Biochemist: The target is a GNAT family protein from Micrococcaceae: MEVLHAATRHVFTSMQQVDRFEGQTREDNIAMRRTFLKCGWVKEAHYREGWPVEGGEPLASVAYAILRRDWETGRTTTFVWEDLVL

The starting nanobody, numbered sequentially along its chain, is: QVKLQESGGGLVQPGGSLRLSCASSVPSSRILASGWYRQAPGKQRELVAGITRGGNTVYADSVKGRFTISRDDAKNTVFLQMNSLTTEDTAVYYCNADVSYGDFAAHYWGQGTQVTVSS

The predicted pose of the binder on its target:
């Protein structure tokens, strides 16, 4: 948690042109996924086979991001996980 | 603290060459992949070239054969060699990198460097 807070603060205070900060973890790293959520990050992607595993089948990578405007206000902007129906 | 520092941009005539550099404040062992993107005025940021830790590269169709991405792990630096430049290559060029923290990776951007191709 402290590493993620420190990295976020660094990015948003030192890189004024950056409006979103993105991270990824392996889909089965539940503790890291909870840490993202506790820090106000929002899940934005699921990359099938996106995380290589040495000696095994690749697992999914899951991406989270935090927006500058949410970091500054303490709010969490979310979206609905829907897609078009063909 | 992770910082990516681009350099090597500037003004060049059509047909000319530039070499961009992206120095990283973290060792190459923590860099999973690096890339160069560009953004021209009024356009979306687009991928130019990418390189993975394993050395696999990817290029946008518009730059294949003219641009080469490479890295020097001893210097923690990624390069973009740009040859045969045209006015359509005028843009701000950004480096990026996926940086490992073990349990996760975070995606970092540089501040950008201006490349202007003008006669």
């Amino acid at each position: 948690m402290e590493v993620l807070h420190a990295a976020t603060r660094h990015v948003f205070t030192s890189m004024q042109q950056v409006d979103r900060f993105e991270g990824q973890t392996r889909e089965d790293n539940i503790a890291m996924r909870r840490t993202f959520l506790k820090c106000g990050w929002v899940k934005e992607a699921h990359y099938r086979e996106g995380w290589p595993v040495e000696g095994g089948e690749p697992l999914a990578s899951v991406a989270y991001a935090i927006l500058r405007r949410d970091w500054e206000t303490g709010r969490t902007t979310t979206f609905v996980w829907e897609d078009l129906v063909l | 603290q992770v910082k990516l520092q681009e350099s090597g941009g500037g003004l060049v005539q059509p047909g000319g060459s530039l070499r961009l550099s992206c120095a990283s404040s973290v060792p190459s062992s923590r860099i999973l992949a690096s890339g160069w993107y560009r953004q021209a005025p009024g356009k979306q940021r687009e991928l130019v070239a990418g390189i993975t830790r394993g050395g696999n590269t990817v290029y946008a169709d518009s730059v294949k054969g003219r641009f080469t991405i490479s890295r020097d792990d001893a210097k923690n630096t990624v390069f973009l060699q740009m040859n045969s430049l045209t006015t359509e290559d005028t843009a701000v060029y950004y480096c990026n990198a996926d940086v490992s923290y073990g349990d996760f990776a975070a995606h970092y951007w540089g501040q950008g460097t201006q490349v202007t191709v003008s006669s």

Structural biologist: All structures and outcomes here are computed, not measured by experiment.

Biochemist: What does Y101A/D103T/A105K do in the binder's CDR3?

Structural biologist: Tyr101 rests on target Val3, Asp103 has a backbone hydrogen bond with target Thr25 and touches Met32, and Ala105 pairs backbone to backbone with target Gln24. The swaps are predicted to impair binding severely. No reliable pose emerges, so the cause is unclear.

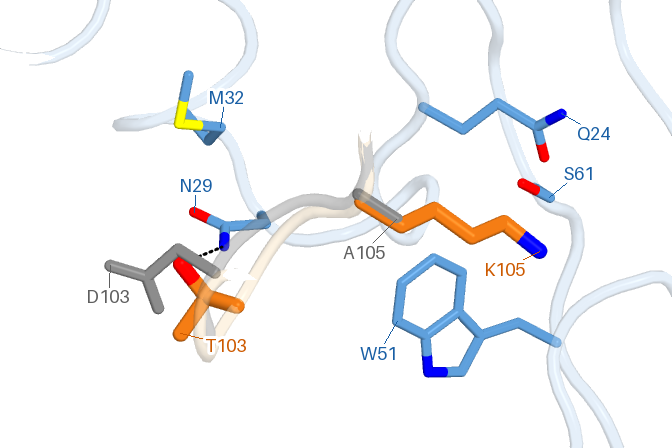
A105K/D103T near target Gln24, Asn29 and Met32, with old side chains gray, new ones orange and target residues blue. Here and below, any dashes link polar atoms that lie close in one sampled model; the description keeps to bonds found in a majority of the models.

Biochemist: And F104S/H107Y?

Structural biologist: Phe104 lies against the target's helical Leu4, Met32 and Phe36, while His107 pairs with the backbone of target Glu22. Predicted affinity decreases sharply, with no dependable pose. A small polar serine probably cannot cover that hydrophobic patch.

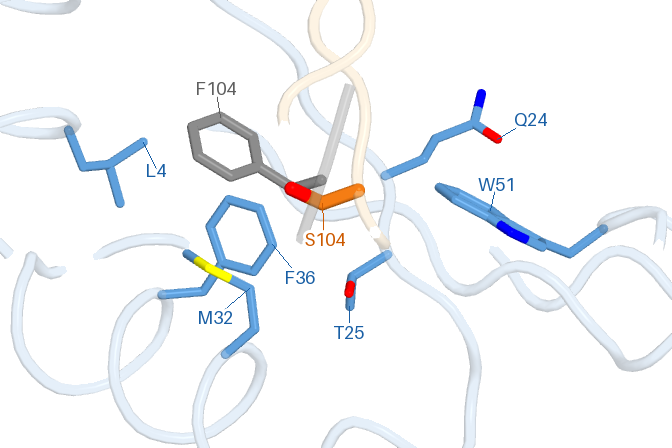
F104S overlaid on the baseline pose, near target Leu4, Met32 and Phe36.

Biochemist: What about D103N/F104L?

Structural biologist: These replace the neighbors that share target Met32. The candidate is far less likely to bind, by the model, and its placement is uncertain. Losing the charge, the ring or both could be responsible.

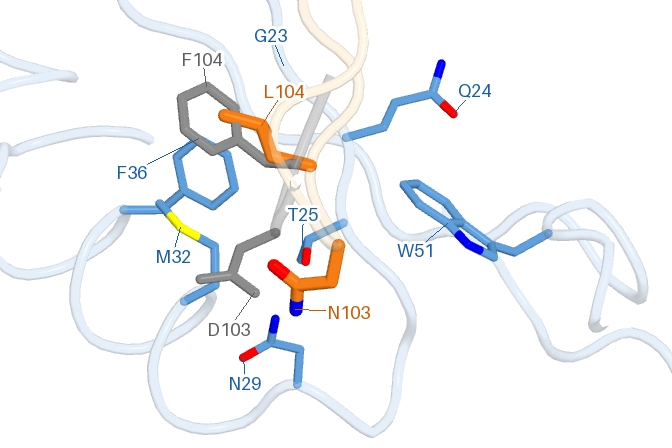
D103N/F104L overlaid on the baseline pose, near target Thr25, Met32 and Phe36.

Biochemist: How does D103E/F104I fare?

Structural biologist: Again Asp103 starts beside target Thr25, and Phe104 on the hydrophobic patch. The modelled interface deteriorates badly, leaving no trustworthy pose. Charge and hydrophobicity are retained, which suggests that shape matters.

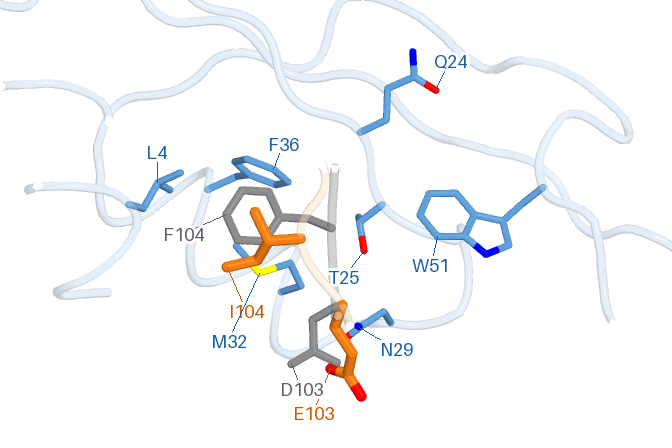
D103E/F104I overlaid on the baseline pose, near target Leu4, Thr25 and Met32.

Biochemist: What happens with A105Q/H107R?

Structural biologist: Ala105 and His107 pair with the target strand at Gln24 and Glu22. Predicted affinity increases, and this becomes the baseline. Both pairings survive, and Gln105 adds side-chain contact with target Gln24, which may help. Arg107 might suit the acidic Glu22, but no salt bridge appears.

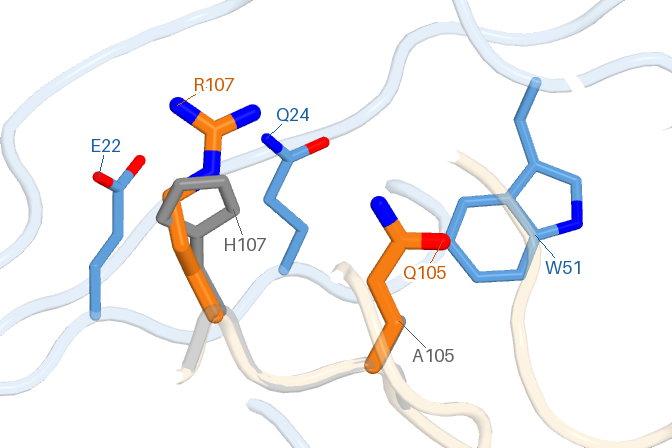
A105Q/H107R beside target Glu22, Gln24 and Trp51.

Biochemist: And Y101S/D103M/F104W?

Structural biologist: Tyr101 touches target Val3, Asp103 bonds to target Thr25, and Phe104 covers the hydrophobic patch. This combination is predicted to impair binding greatly. With three contact residues altered and no credible pose, I cannot single one out.

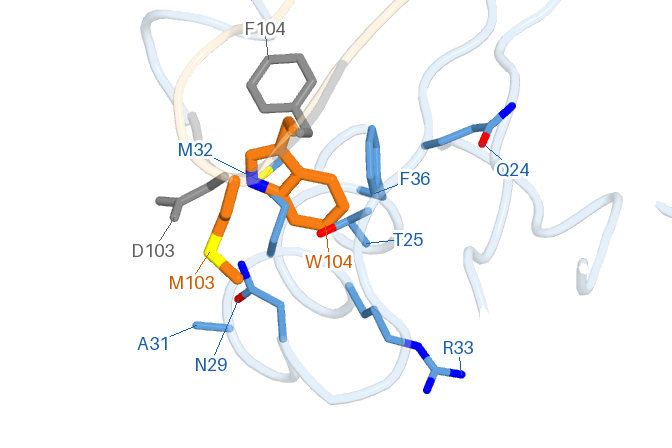
D103M/F104W overlaid on the baseline pose, near target Thr25, Met32 and Phe36.

Biochemist: What does Q105Y/Y108F do?

Structural biologist: Gln105 lies along target Gln24, and Tyr108 against target Val11 and Phe21. The modelled interface improves, giving a new baseline. Tyr105 keeps the pairing, adds a hydrogen bond to Gln24 and reaches target Trp51. Phe108 keeps the same partners, and binder Asp103 gains a hydrogen bond to target Asn29. Ring contact with Trp51 plausibly contributes.

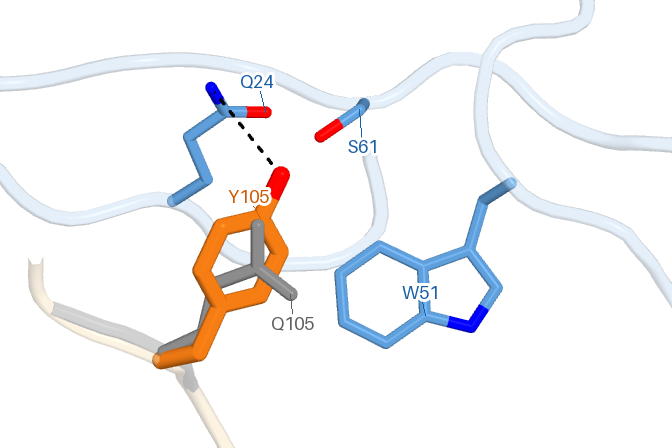
Q105Y beside target Gln24, Trp51 and Ser61.

Biochemist: How about F104H/A106M/R107S?

Structural biologist: Phe104 covers its patch, Ala106 touches target Phe21, and Arg107 pairs with target Glu22. Predicted affinity decreases steeply. Ser107 keeps the pairing, and Met106 spreads across target Leu4, Phe21, Gly23, Phe36 and Trp41. His104 touches only target Thr25 and Met32, while binder Tyr101 and Asp103 lose their packing. A more polar ring or the missing arginine may outweigh methionine's added reach.

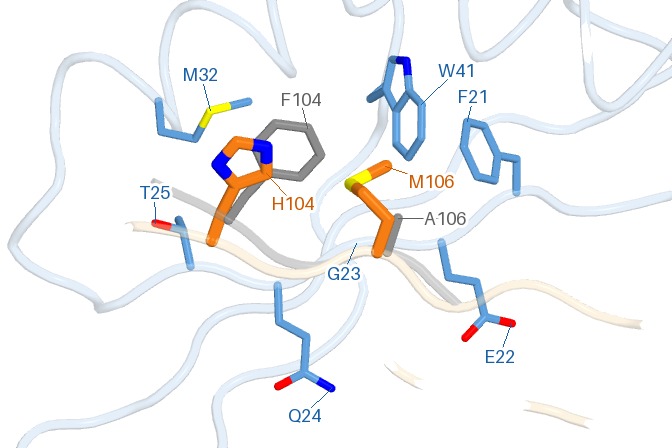
F104H/A106M near target Phe21, Thr25, Met32 and Trp41.

Biochemist: And N56G/Y105A?

Structural biologist: Asn56, in CDR2, has no lasting target contact, whereas Tyr105 engages target Gln24 and Trp51. By the model, this candidate is less likely to bind. Ala105 retains only the backbone pairing. Although binder Phe104 picks up target Val3, that apparently does not make up for the missing ring.

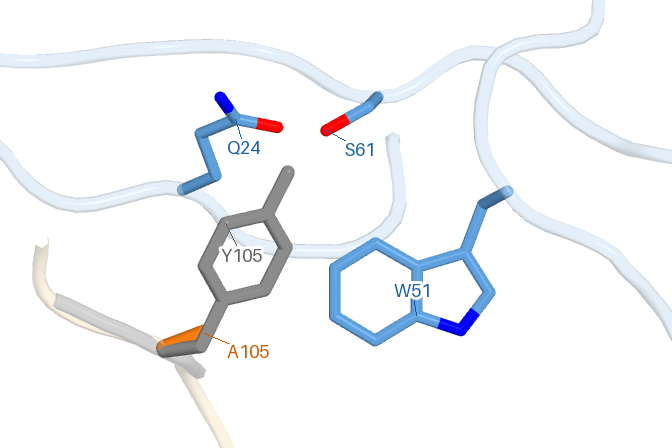
Y105A beside target Gln24, Trp51 and Ser61.

Biochemist: What about V58N/Y105K?

Structural biologist: Val58, also in CDR2, makes no consistent contact, and Tyr105 sits on target Gln24 and Trp51. The modelled interface deteriorates drastically, with no settled pose. Lysine is the likelier cause, since it puts a flexible, charged chain where a flat ring fits.

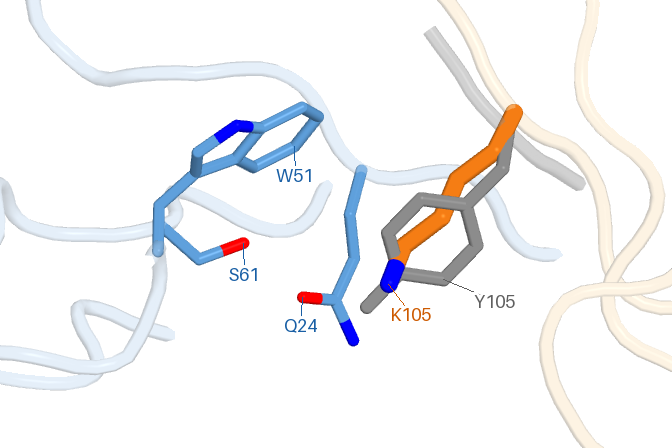
Y105K overlaid on the baseline pose, near target Gln24 and Trp51.

Biochemist: What comes of T52N/Y105F/A106L?

Structural biologist: Thr52 in CDR2 has no steady partner, Tyr105 meets target Gln24 and Trp51, and Ala106 touches only target Phe21. These swaps are predicted to improve binding and join the baseline. Phe105 keeps the pairing and packing without tyrosine's extra hydrogen bond, and Leu106 reaches target Leu4, Phe21 and Trp41. Binder Phe104 trades Leu4 and Phe36 for Thr25, and Asp103 leaves Met32. Asn52 also lacks a steady partner, so fuller hydrophobic packing at 106 is my best guess.

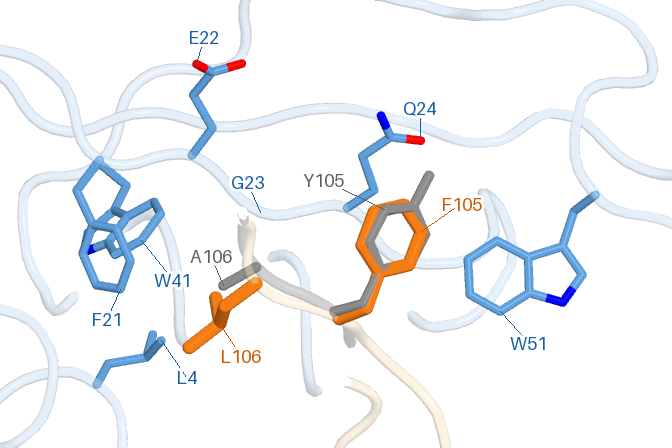
Y105F/A106L among target Leu4, Phe21, Gln24, Trp41 and Trp51.

Biochemist: And S34A/D103T/F105A?

Structural biologist: Ser34 in CDR1 has no regular target contact, Asp103 bonds to target Thr25 and Asn29, and Phe105 lies on target Gln24 and Trp51. Predicted affinity decreases dramatically, and no convincing pose remains. Earlier designs hold a pose with Ala105, so losing Asp103 may compound the loss of the ring.

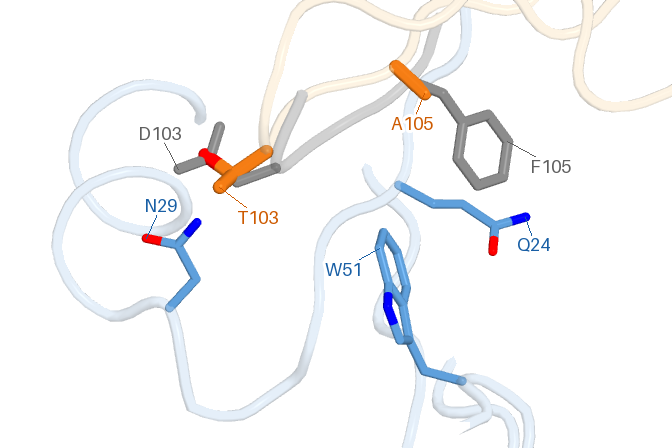
D103T/F105A overlaid on the baseline pose, near target Gln24, Asn29 and Trp51.

Biochemist: How does F104W/F105N/R107Y fare?

Structural biologist: Phe104 touches target Thr25 and Met32, Phe105 target Gln24 and Trp51, and Arg107 the target's Glu22 backbone. The modelled interface deteriorates. Both pairings persist, Trp104 adds target Val3, Tyr107 lies along target residues 22 to 24, and binder Gln111 meets target Gln17. Asn105 and Tyr107 each add a hydrogen bond with Gln24, but Asn105 misses Trp51, a loss that may outweigh these gains.

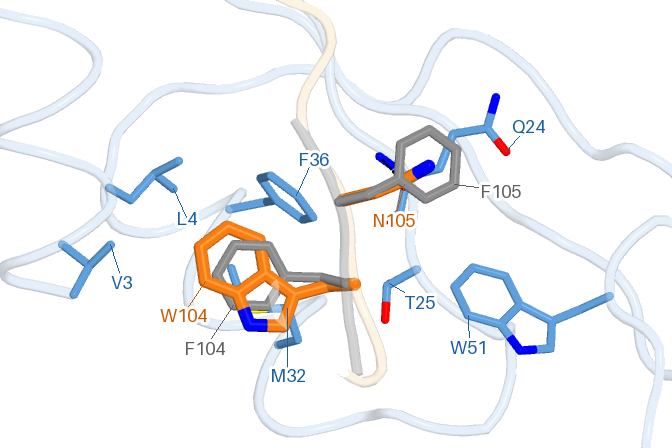
F104W/F105N near target Val3, Gln24, Met32 and Trp51.

Biochemist: What about F105N/F108L?

Structural biologist: Phe105 rests on target Gln24 and Trp51, and Phe108 on target Val11 and Phe21. Binding is much less likely, by the model. The pose changes: Asn105 pairs with target Glu22, and Leu108 moves to target Gln17 and Val18. Asn105 stays in register in the previous candidate, so the ring at 108 may help align the loop.

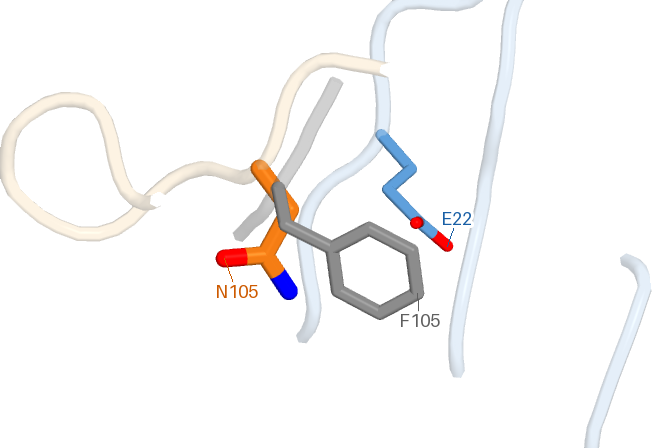
F105N beside target Glu22, with the baseline binder overlaid on the candidate's pose.

Biochemist: And D103Y/F105L?

Structural biologist: Asp103 bonds to target Thr25 and Asn29, and Phe105 covers target Gln24 and Trp51. The pair is predicted to impair binding heavily, and the pose is unresolved. Tyrosine may be too bulky for aspartate's place, and leucine offers Trp51 no ring.

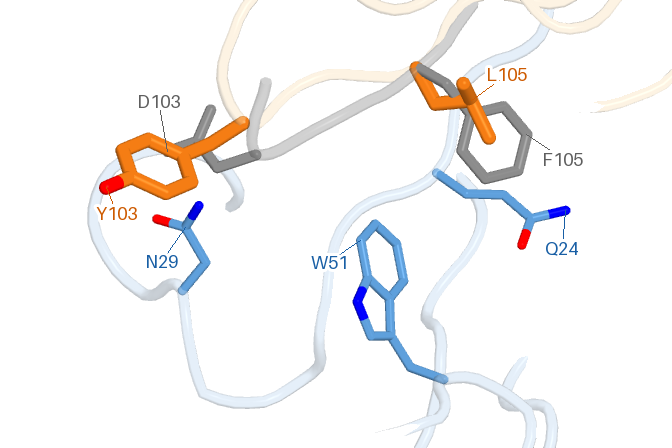
D103Y/F105L overlaid on the baseline pose, near target Gln24, Asn29 and Trp51.

Biochemist: What does F105K/F108Y do?

Structural biologist: The two rings contact target Gln24 and Trp51, and Val11 and Phe21, respectively. Predicted affinity decreases greatly, without a reliable pose. Tyr108 is accommodated in the starting design, so suspicion falls on Lys105.

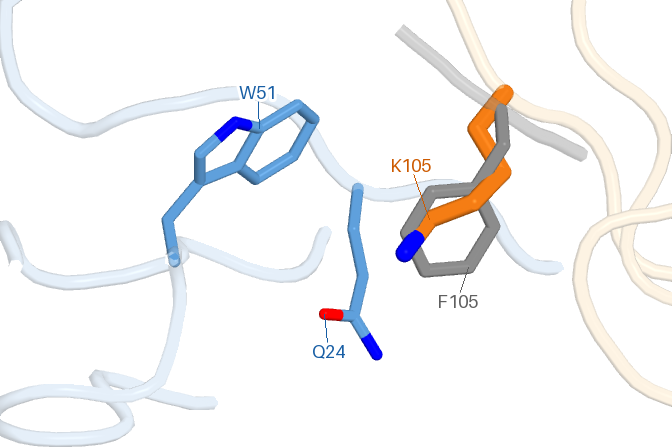
F105K overlaid on the baseline pose, near target Gln24 and Trp51.

Biochemist: Which design comes out best overall?

Structural biologist: The one carrying T52N/A105F/A106L/H107R/Y108F. It has a confidently modelled interface and far higher predicted affinity than the start: QVKLQESGGGLVQPGGSLRLSCASSVPSSRILASGWYRQAPGKQRELVAGINRGGNTVYADSVKGRFTISRDDAKNTVFLQMNSLTTEDTAVYYCNADVSYGDFFLRFWGQGTQVTVSS

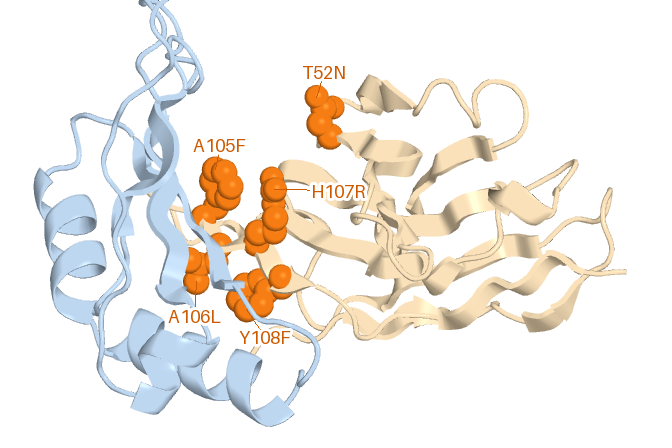
The whole final complex, with the target pale blue, the binder pale orange and side chains differing from the start as orange spheres.

Biochemist: So what does this target want from a binder?

Structural biologist: The predictions favor a CDR3 whose positions 105 and 107 pair with the target's backbone at Gln24 and Glu22, with hydrophobic side chains around that pairing. They favor an aromatic ring at 105 against target Trp51, leucine at 106 against target Leu4, Phe21 and Trp41, and a ring at 108 against target Val11 and Phe21. Phenylalanine is preferred at 104, on target Met32, and aspartate at 103, beside target Thr25 and Asn29. Arginine suits 107, though its side chain's role is unclear.

Binder Tyr101 covers target Val3, and the framework adds hydrogen bonds from Gln1 and Val2 to target His10, Gly110 to target Gln17, and Gln111 to target Ser14.

The predictions disfavor lysine at 105, giving up the ring at 104, 105 or 108, and replacing Asp103: every candidate without that aspartate lacks a reliable pose. Because the swaps always come in combinations, each single-position preference remains an inference.